# Mutating a nanobody against a Tardiphaga cold shock protein

The target is a CspA-family cold shock protein from Tardiphaga.

Target sequence: MSDNLTNDGTVFIDGIQAGPVFYWLTLVEETGSVIAEGCISASEELMLRIAASEQVKLQLDEGPTFSLEIEGGASGTRWIRLSKL

Starting nanobody, numbered sequentially along the chain: QVQLQESGGGLVQPGGSLRLSCAASGFTVITNPMGWFRQAPGKEREFVAASDFSEGSTNYADSVKGRFTISTDNAKNTVYLQMNSLNSGDTAVYYCAALVPDSGSYSGPGGKLYWGQGTQVTVSS

The two are predicted to dock like this:
């Protein structure tokens, strides 16, 4: 059974703090590098920077940091996956 | 109560077509982010297509672009995935997902992710 996590988070691009997001995640129960999938919302500017970058990380609120990949969607809310660093 | 129910999966020959349906209840599909995902045996679940119908935007994974089309029937509150030119790499369980507002949230934008139970698509050689 997958848990859902919803909170504020911080995106880092190329190791530099880039800005805040909100996230909605479902934790993946299977083994492998992917740990969660779901959505983030952020300003349009930050979303464009995330989509254009290959070295994006998301720090969960008061929690660990994961590699972030944009999968789809539009506007200020996009589908993502998180993987172990 | 929010629910998502996929249907329309089945066995199809290479080069064939299939249309999947995701019937939604408890929210309106055209005003919420919707997505299609798939999981093949022994692989991680992967993104297929996403839409925000209210903004007229769609996105597709590179592996399905040009072959698959996401759409909606507002009267039926249903999202579709039209799959054309199918090949063995498309064999998977297909899931629909939605981000739906949750009035009980105390931090950030409210909402929760919902996933359907999946529908099997098998492309036989």
């Amino acid at each position: 059974m997958s848990d859902n996590l919803t909170n504020d988070g911080t995106v880092f691009i190329d190791g530099i703090q880039a800005g805040p997001v909100f996230y909605w995640l479902t934790l993946v129960e299977e083994t492998g590098s992917v740990i969660a999938e779901g959505c983030i919302s952020a300003s349009e500017e930050l979303m464009l920077r995330i989509a254009a970058s290959e070295q994006v990380k998301l720090q969960l609120d008061e929690g660990p940091t994961f590699s972030l990949e944009i999968e789809g969607g539009a506007s200020g809310t996009r589908w993502i996956r998180l993987s172990k660093l | 109560q929010v629910q998502l129910q996929e249907s329309g999966g089945g066995l199809v020959q290479p080069g064939g077509s299939l249309r999947l349906s995701c019937a939604a209840s408890g929210f309106t599909v055209i005003t919420n982010p919707m997505g299609w995902f798939r999981q093949a045996p022994g692989k991680e679940r992967e993104f297929v297509a996403a839409s925000d119908f209210s903004e007229g935007s769609t996105n597709y994974a590179d592996s399905v672009k040009g072959r698959f089309t996401i759409s909606t029937d507002n009267a039926k509150n249903t999202v579709y995935l039209q799959m054309n030119s199918l090949n063995s790499g498309d064999t998977a369980v297909y899931y629909c997902a939605a981000l739906v507002p949750d009035s009980g949230s105390y931090s950030g934008p409210g909402g929760k992710l919902y996933w359907g139970q999946g529908t099997q698509v098998t492309v036989s050689s």

All structures and binding outcomes here are computed predictions, not measurements.

## L to Y at position 113

Q: The binder's L113, in CDR3, rests against target residues W24, L25, G38 and W79. With tyrosine there, is predicted binding up, down or flat?

A: Far down, so the starting design remains the reference. The mutant has no reliable binding arrangement, which suggests that a large ring with a polar tip does not fit this mostly nonpolar spot.

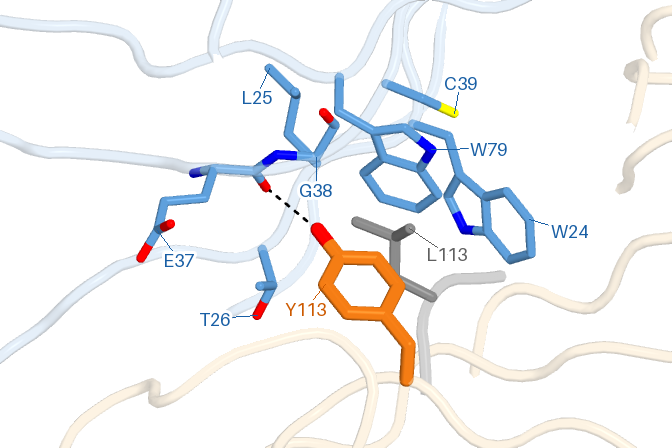
L to Y at position 113, with the old side chain gray, the new one orange, and target residues including W24 and W79 blue. In every panel, a dashed line is a polar contact in that particular model; some don't hold up in repeat predictions, and the text doesn't count them.

## L to N at position 113

Q: Evaluate asparagine in place of the same leucine, beside the target's W24 and W79: better binder, worse binder or equivalent?

A: A much worse predicted binder, again with uncertain placement. Asparagine is close to leucine in size, so polarity is the likely problem: burying an amide is costly without hydrogen-bond partners.

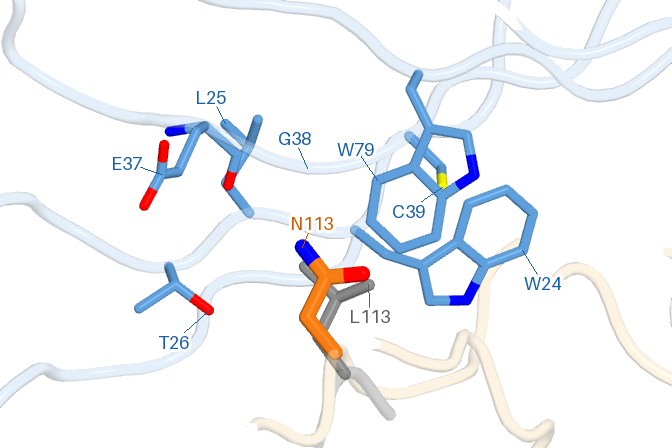
L to N at position 113, overlaid on the reference pose near target W24, L25 and W79.

## S to R at position 107

Q: The binder's S107, in CDR3, has no steady target contact. How would arginine change engagement?

A: It leaves predicted engagement about unchanged, and serine stays. The arginine only grazes target F22, W24 and S41, probably too lightly to matter. Binder D52 gains contact with target A74, and binder G108 a backbone hydrogen bond to target W24, without evident benefit.

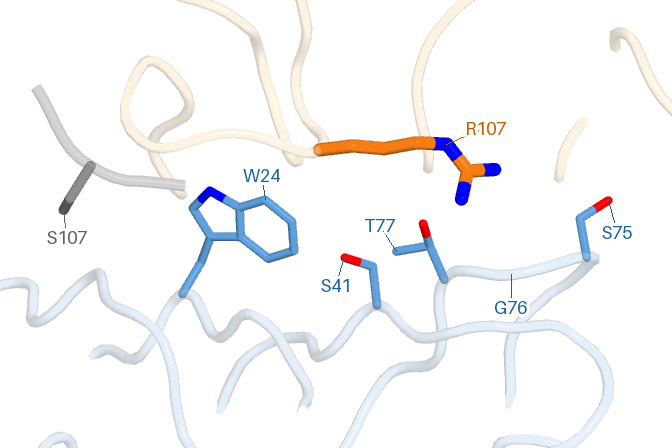
S to R at position 107 near target W24 and S41, with the old binder overlaid on the new pose.

## P to F at position 101

Q: The binder's P101, also in CDR3, makes no consistent target contact. Up, down or flat: binding with phenylalanine there?

A: Far up in the prediction, and this mutant becomes the reference. F101 lies against target W24, and binder G108 gains a backbone hydrogen bond to that tryptophan. Covering more of its broad ring is a plausible source of the gain, though removing proline may also let the loop settle.

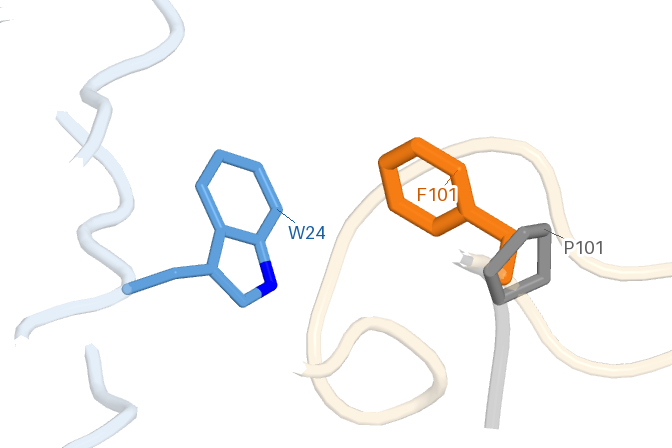
P to F at position 101, beside target W24.

## A to L at position 97

Q: The binder's A97, at the base of CDR3, touches target W79. Does leucine make a better, worse or equivalent binder?

A: A far worse binder, as modelled, so alanine stays. Leucine still touches W79, and binder A50 now does too. The contacts do not explain the loss, though extra bulk may disturb an already close fit.

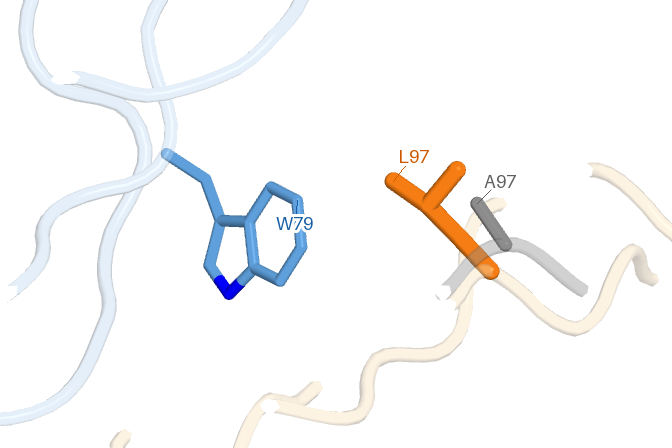
A to L at position 97, beside target W79.

## G to R at position 111

Q: The binder's G111, in CDR3, only brushes target T6 and W24. How would arginine change engagement?

A: It greatly weakens predicted engagement and is dropped. R111 lies against target W24, makes a backbone hydrogen bond to it, and hydrogen-bonds to target T77. However, binder F101 loses target W24, and binder L113 loses target L25 and G38. The arginine seems to gain its contacts by displacing more useful ones.

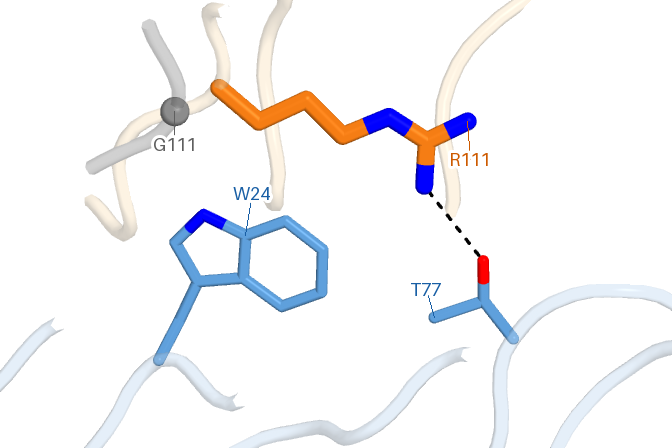
G to R at position 111, with target W24 and T77.

## M to L at position 34

Q: The binder's M34, in CDR1, just reaches target W79. With leucine, does binding go up, go down or stay flat?

A: Predicted binding is roughly flat, and methionine stays. Leucine's contact with W79 is equally faint, perhaps why the swap matters little. Binder E44 adds contacts with target G32 and V34, and binder F47 a backbone hydrogen bond to target E71, to no clear effect.

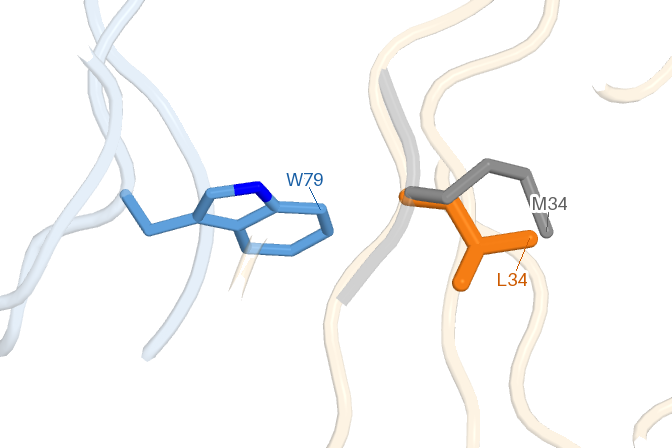
M to L at position 34, near target W79.

## L to N at position 99

Q: The binder's L99, in CDR3, sits against target W24 and C39. Evaluate asparagine there: better, worse or equivalent?

A: Far worse by prediction, with no dependable pose, so leucine stays. A polar amide is probably a poor partner for these largely nonpolar side chains.

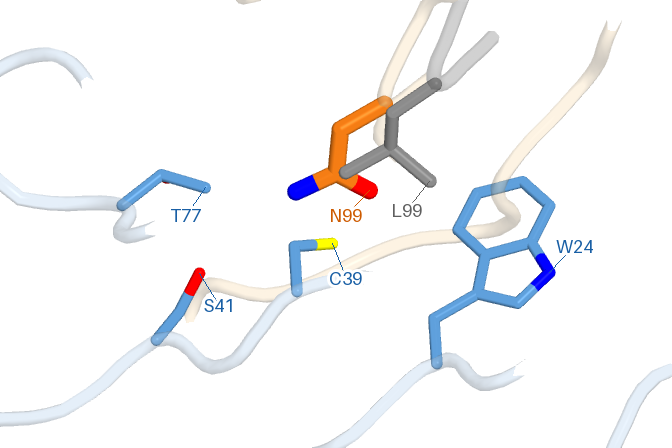
L to N at position 99, with target W24 and C39.

## G to R at position 35

Q: The binder's G35, in CDR1, lightly touches target W79. What would arginine do to engagement?

A: It sharply weakens computed engagement, and the reference stands. No convincing complex emerges. Glycine may leave room for W79 that a long, charged side chain would fill.

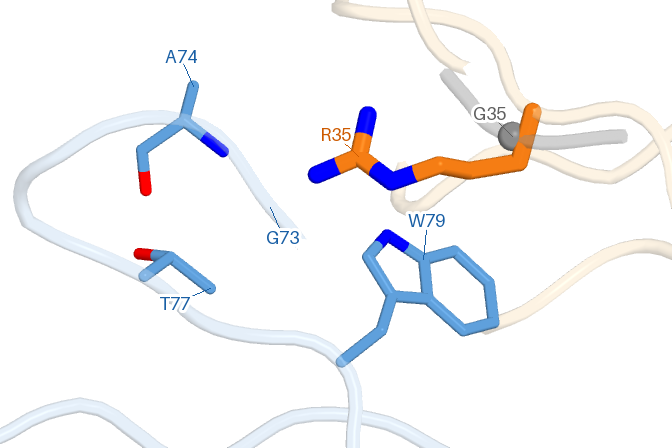
G to R at position 35, with target A74, T77 and W79.

## L to V at position 113

Q: The binder's L113 contacts target W24, L25, G38 and W79. Up, down or flat: binding with valine at this CDR3 position?

A: Predicted binding is up, and V113 joins F101 in the new reference. Valine keeps both tryptophan contacts while giving up L25 and G38. Binder W115 now nestles against target T26, and binder E44 hydrogen-bonds to the backbone of target V34. Unlike tyrosine or asparagine, valine is both compact and nonpolar, which may let neighbouring residues sit closer.

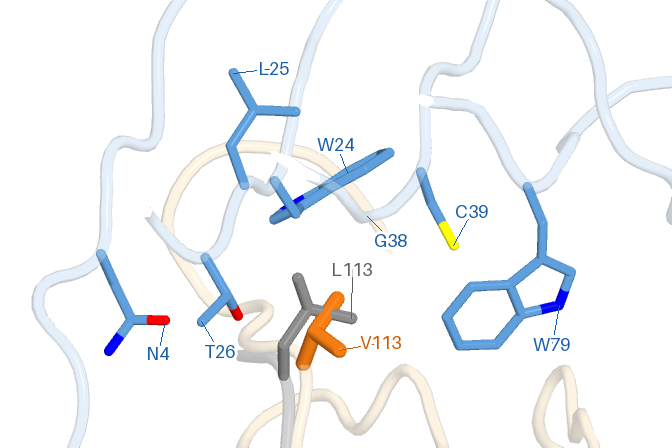
L to V at position 113, with target W24, T26 and W79.

## L to G at position 99

Q: Glycine removes the CDR3 side chain that meets target W24 and C39. Is the binder better, worse or equivalent?

A: It is predicted to be much worse and is set aside. Its position on the target becomes uncertain. Losing leucine probably leaves a gap in the nonpolar contact and may loosen the loop.

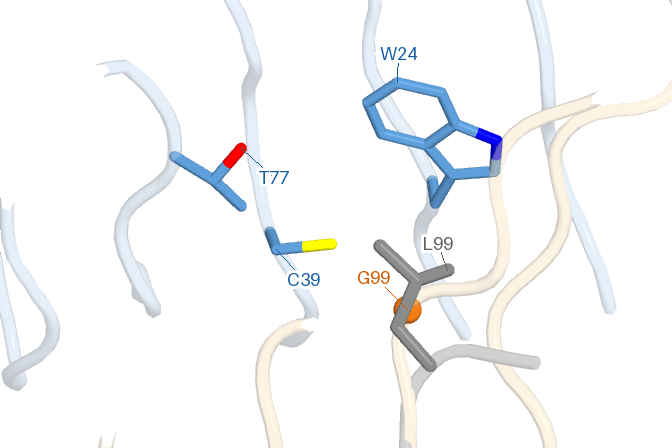
L to G at position 99, with target W24, C39 and T77.

## F to L at position 101

Q: The binder's F101 leans on target W24. How would leucine at this CDR3 position change engagement?

A: Modelled engagement is essentially unchanged, so phenylalanine stays. Leucine also contacts W24, although the hydrogen bonds from binder E44 to target V34 and binder G108 to target W24 disappear. Nonpolar coverage appears to matter more here than an aromatic ring.

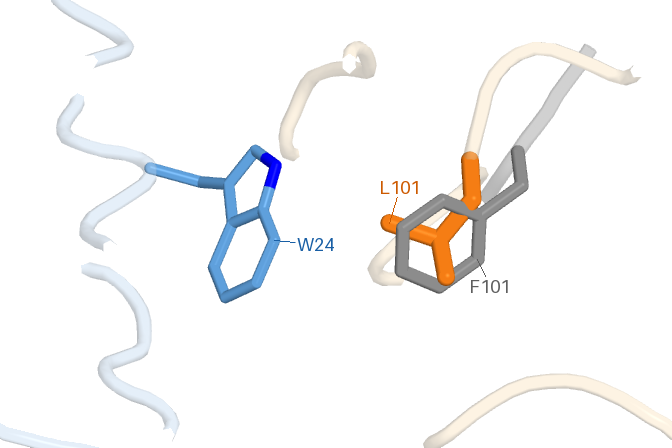
F to L at position 101, beside target W24.

## G to P at position 111

Q: The binder's G111 skims target T6 and W24. Is binding up, down or flat with proline in this part of CDR3?

A: Far down in the prediction, with no trustworthy pose, and glycine stays. Since arginine also fares badly, the loop may need glycine's small size or unusual backbone freedom.

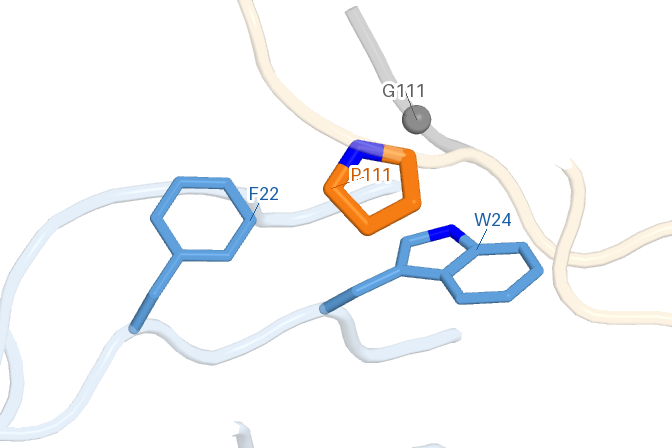
G to P at position 111, with target F22 and W24.

## G to V at position 35

Q: The binder's G35 makes only glancing contact with target W79. Evaluate valine at this CDR1 position: better, worse or equivalent?

A: A far worse predicted binder, so it is dropped. Valine presses against W79, and binder R45 gains a backbone hydrogen bond to target R81. But binder E44 loses its hydrogen bonds to target S33 and V34, and binder W115 loses target E37. Even modest bulk here seems to shift the wider interface.

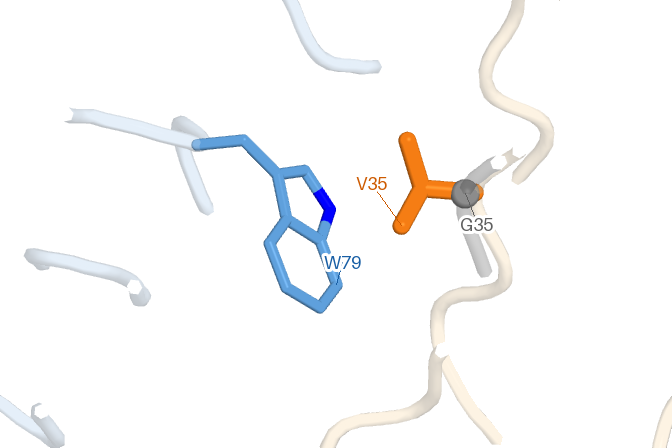
G to V at position 35, beside target W79.

## N to W at position 59

Q: The binder's N59, in CDR2, touches target G72 and hydrogen-bonds to the backbone of target G73. How would tryptophan change engagement?

A: It greatly weakens predicted engagement, and asparagine stays. The mutant cannot be placed reliably. A small amide probably suits the exposed backbone of these glycines better than a bulky ring does.

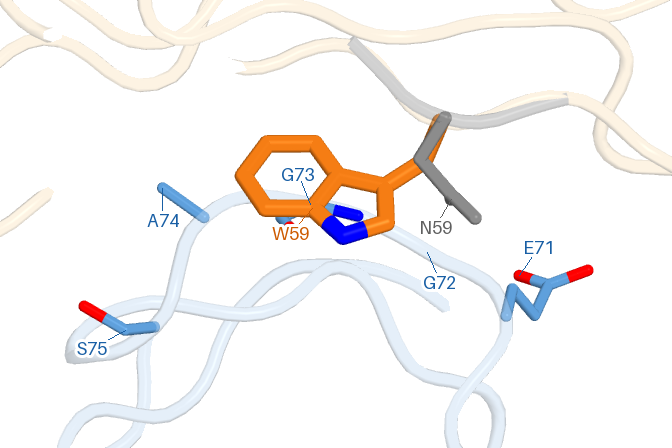
N to W at position 59, overlaid on the reference pose near target G72 and G73.

## L to F at position 99

Q: Phenylalanine replaces the CDR3 leucine lying against target W24 and C39. Up, down or flat?

A: Predicted binding is far down, with no well-defined complex, and the reference holds. Alongside the asparagine and glycine results, this suggests that the site needs leucine's size and shape as well as its nonpolar character.

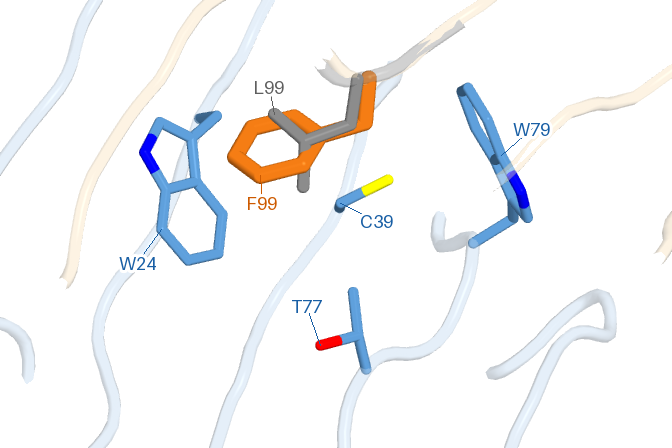
L to F at position 99, overlaid on the reference pose near target W24, C39 and W79.

## The resulting design

The best design carries P to F at position 101 and L to V at position 113. It is predicted to bind far better than the start, with a confidently modelled interface.

Final sequence: QVQLQESGGGLVQPGGSLRLSCAASGFTVITNPMGWFRQAPGKEREFVAASDFSEGSTNYADSVKGRFTISTDNAKNTVYLQMNSLNSGDTAVYYCAALVFDSGSYSGPGGKVYWGQGTQVTVSS

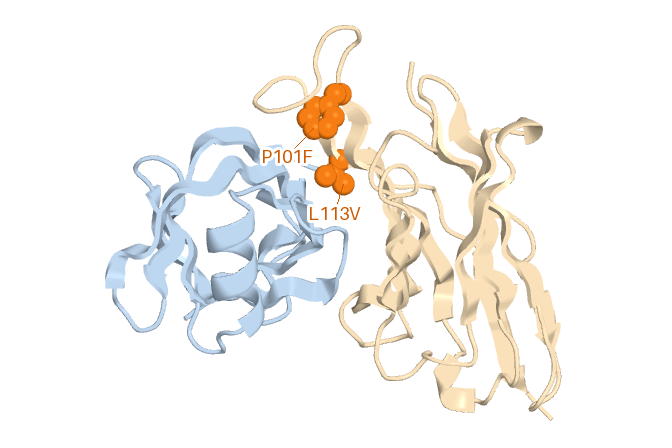
The final complex, with the target pale blue, the binder pale orange, and the binder's mutated F101 and V113 side chains as orange spheres.

## What this target wants from a binder

The predictions favor closely fitted nonpolar side chains around target W24 and W79. Binder L99 and F101 cover W24, binder F37 and A97 meet W79, and binder V113 bridges the two. Size matters: position 113 favors compact valine, 99 favors leucine over every replacement tried, and 101 accepts phenylalanine or leucine.

Polar contacts surround this core. Binder E44 hydrogen-bonds to the backbone of target S33 and V34, binder N59 to that of target G73, and binder W115 to target T26, while binder R45 forms a salt bridge with target E37. Of these, only position 59 is tested, and it favors asparagine over tryptophan.

The predictions also favor keeping the binder's G35, A97 and G111 small. They argue against asparagine or aromatic rings at 99 and 113, and against adding contacts at the expense of the existing fit.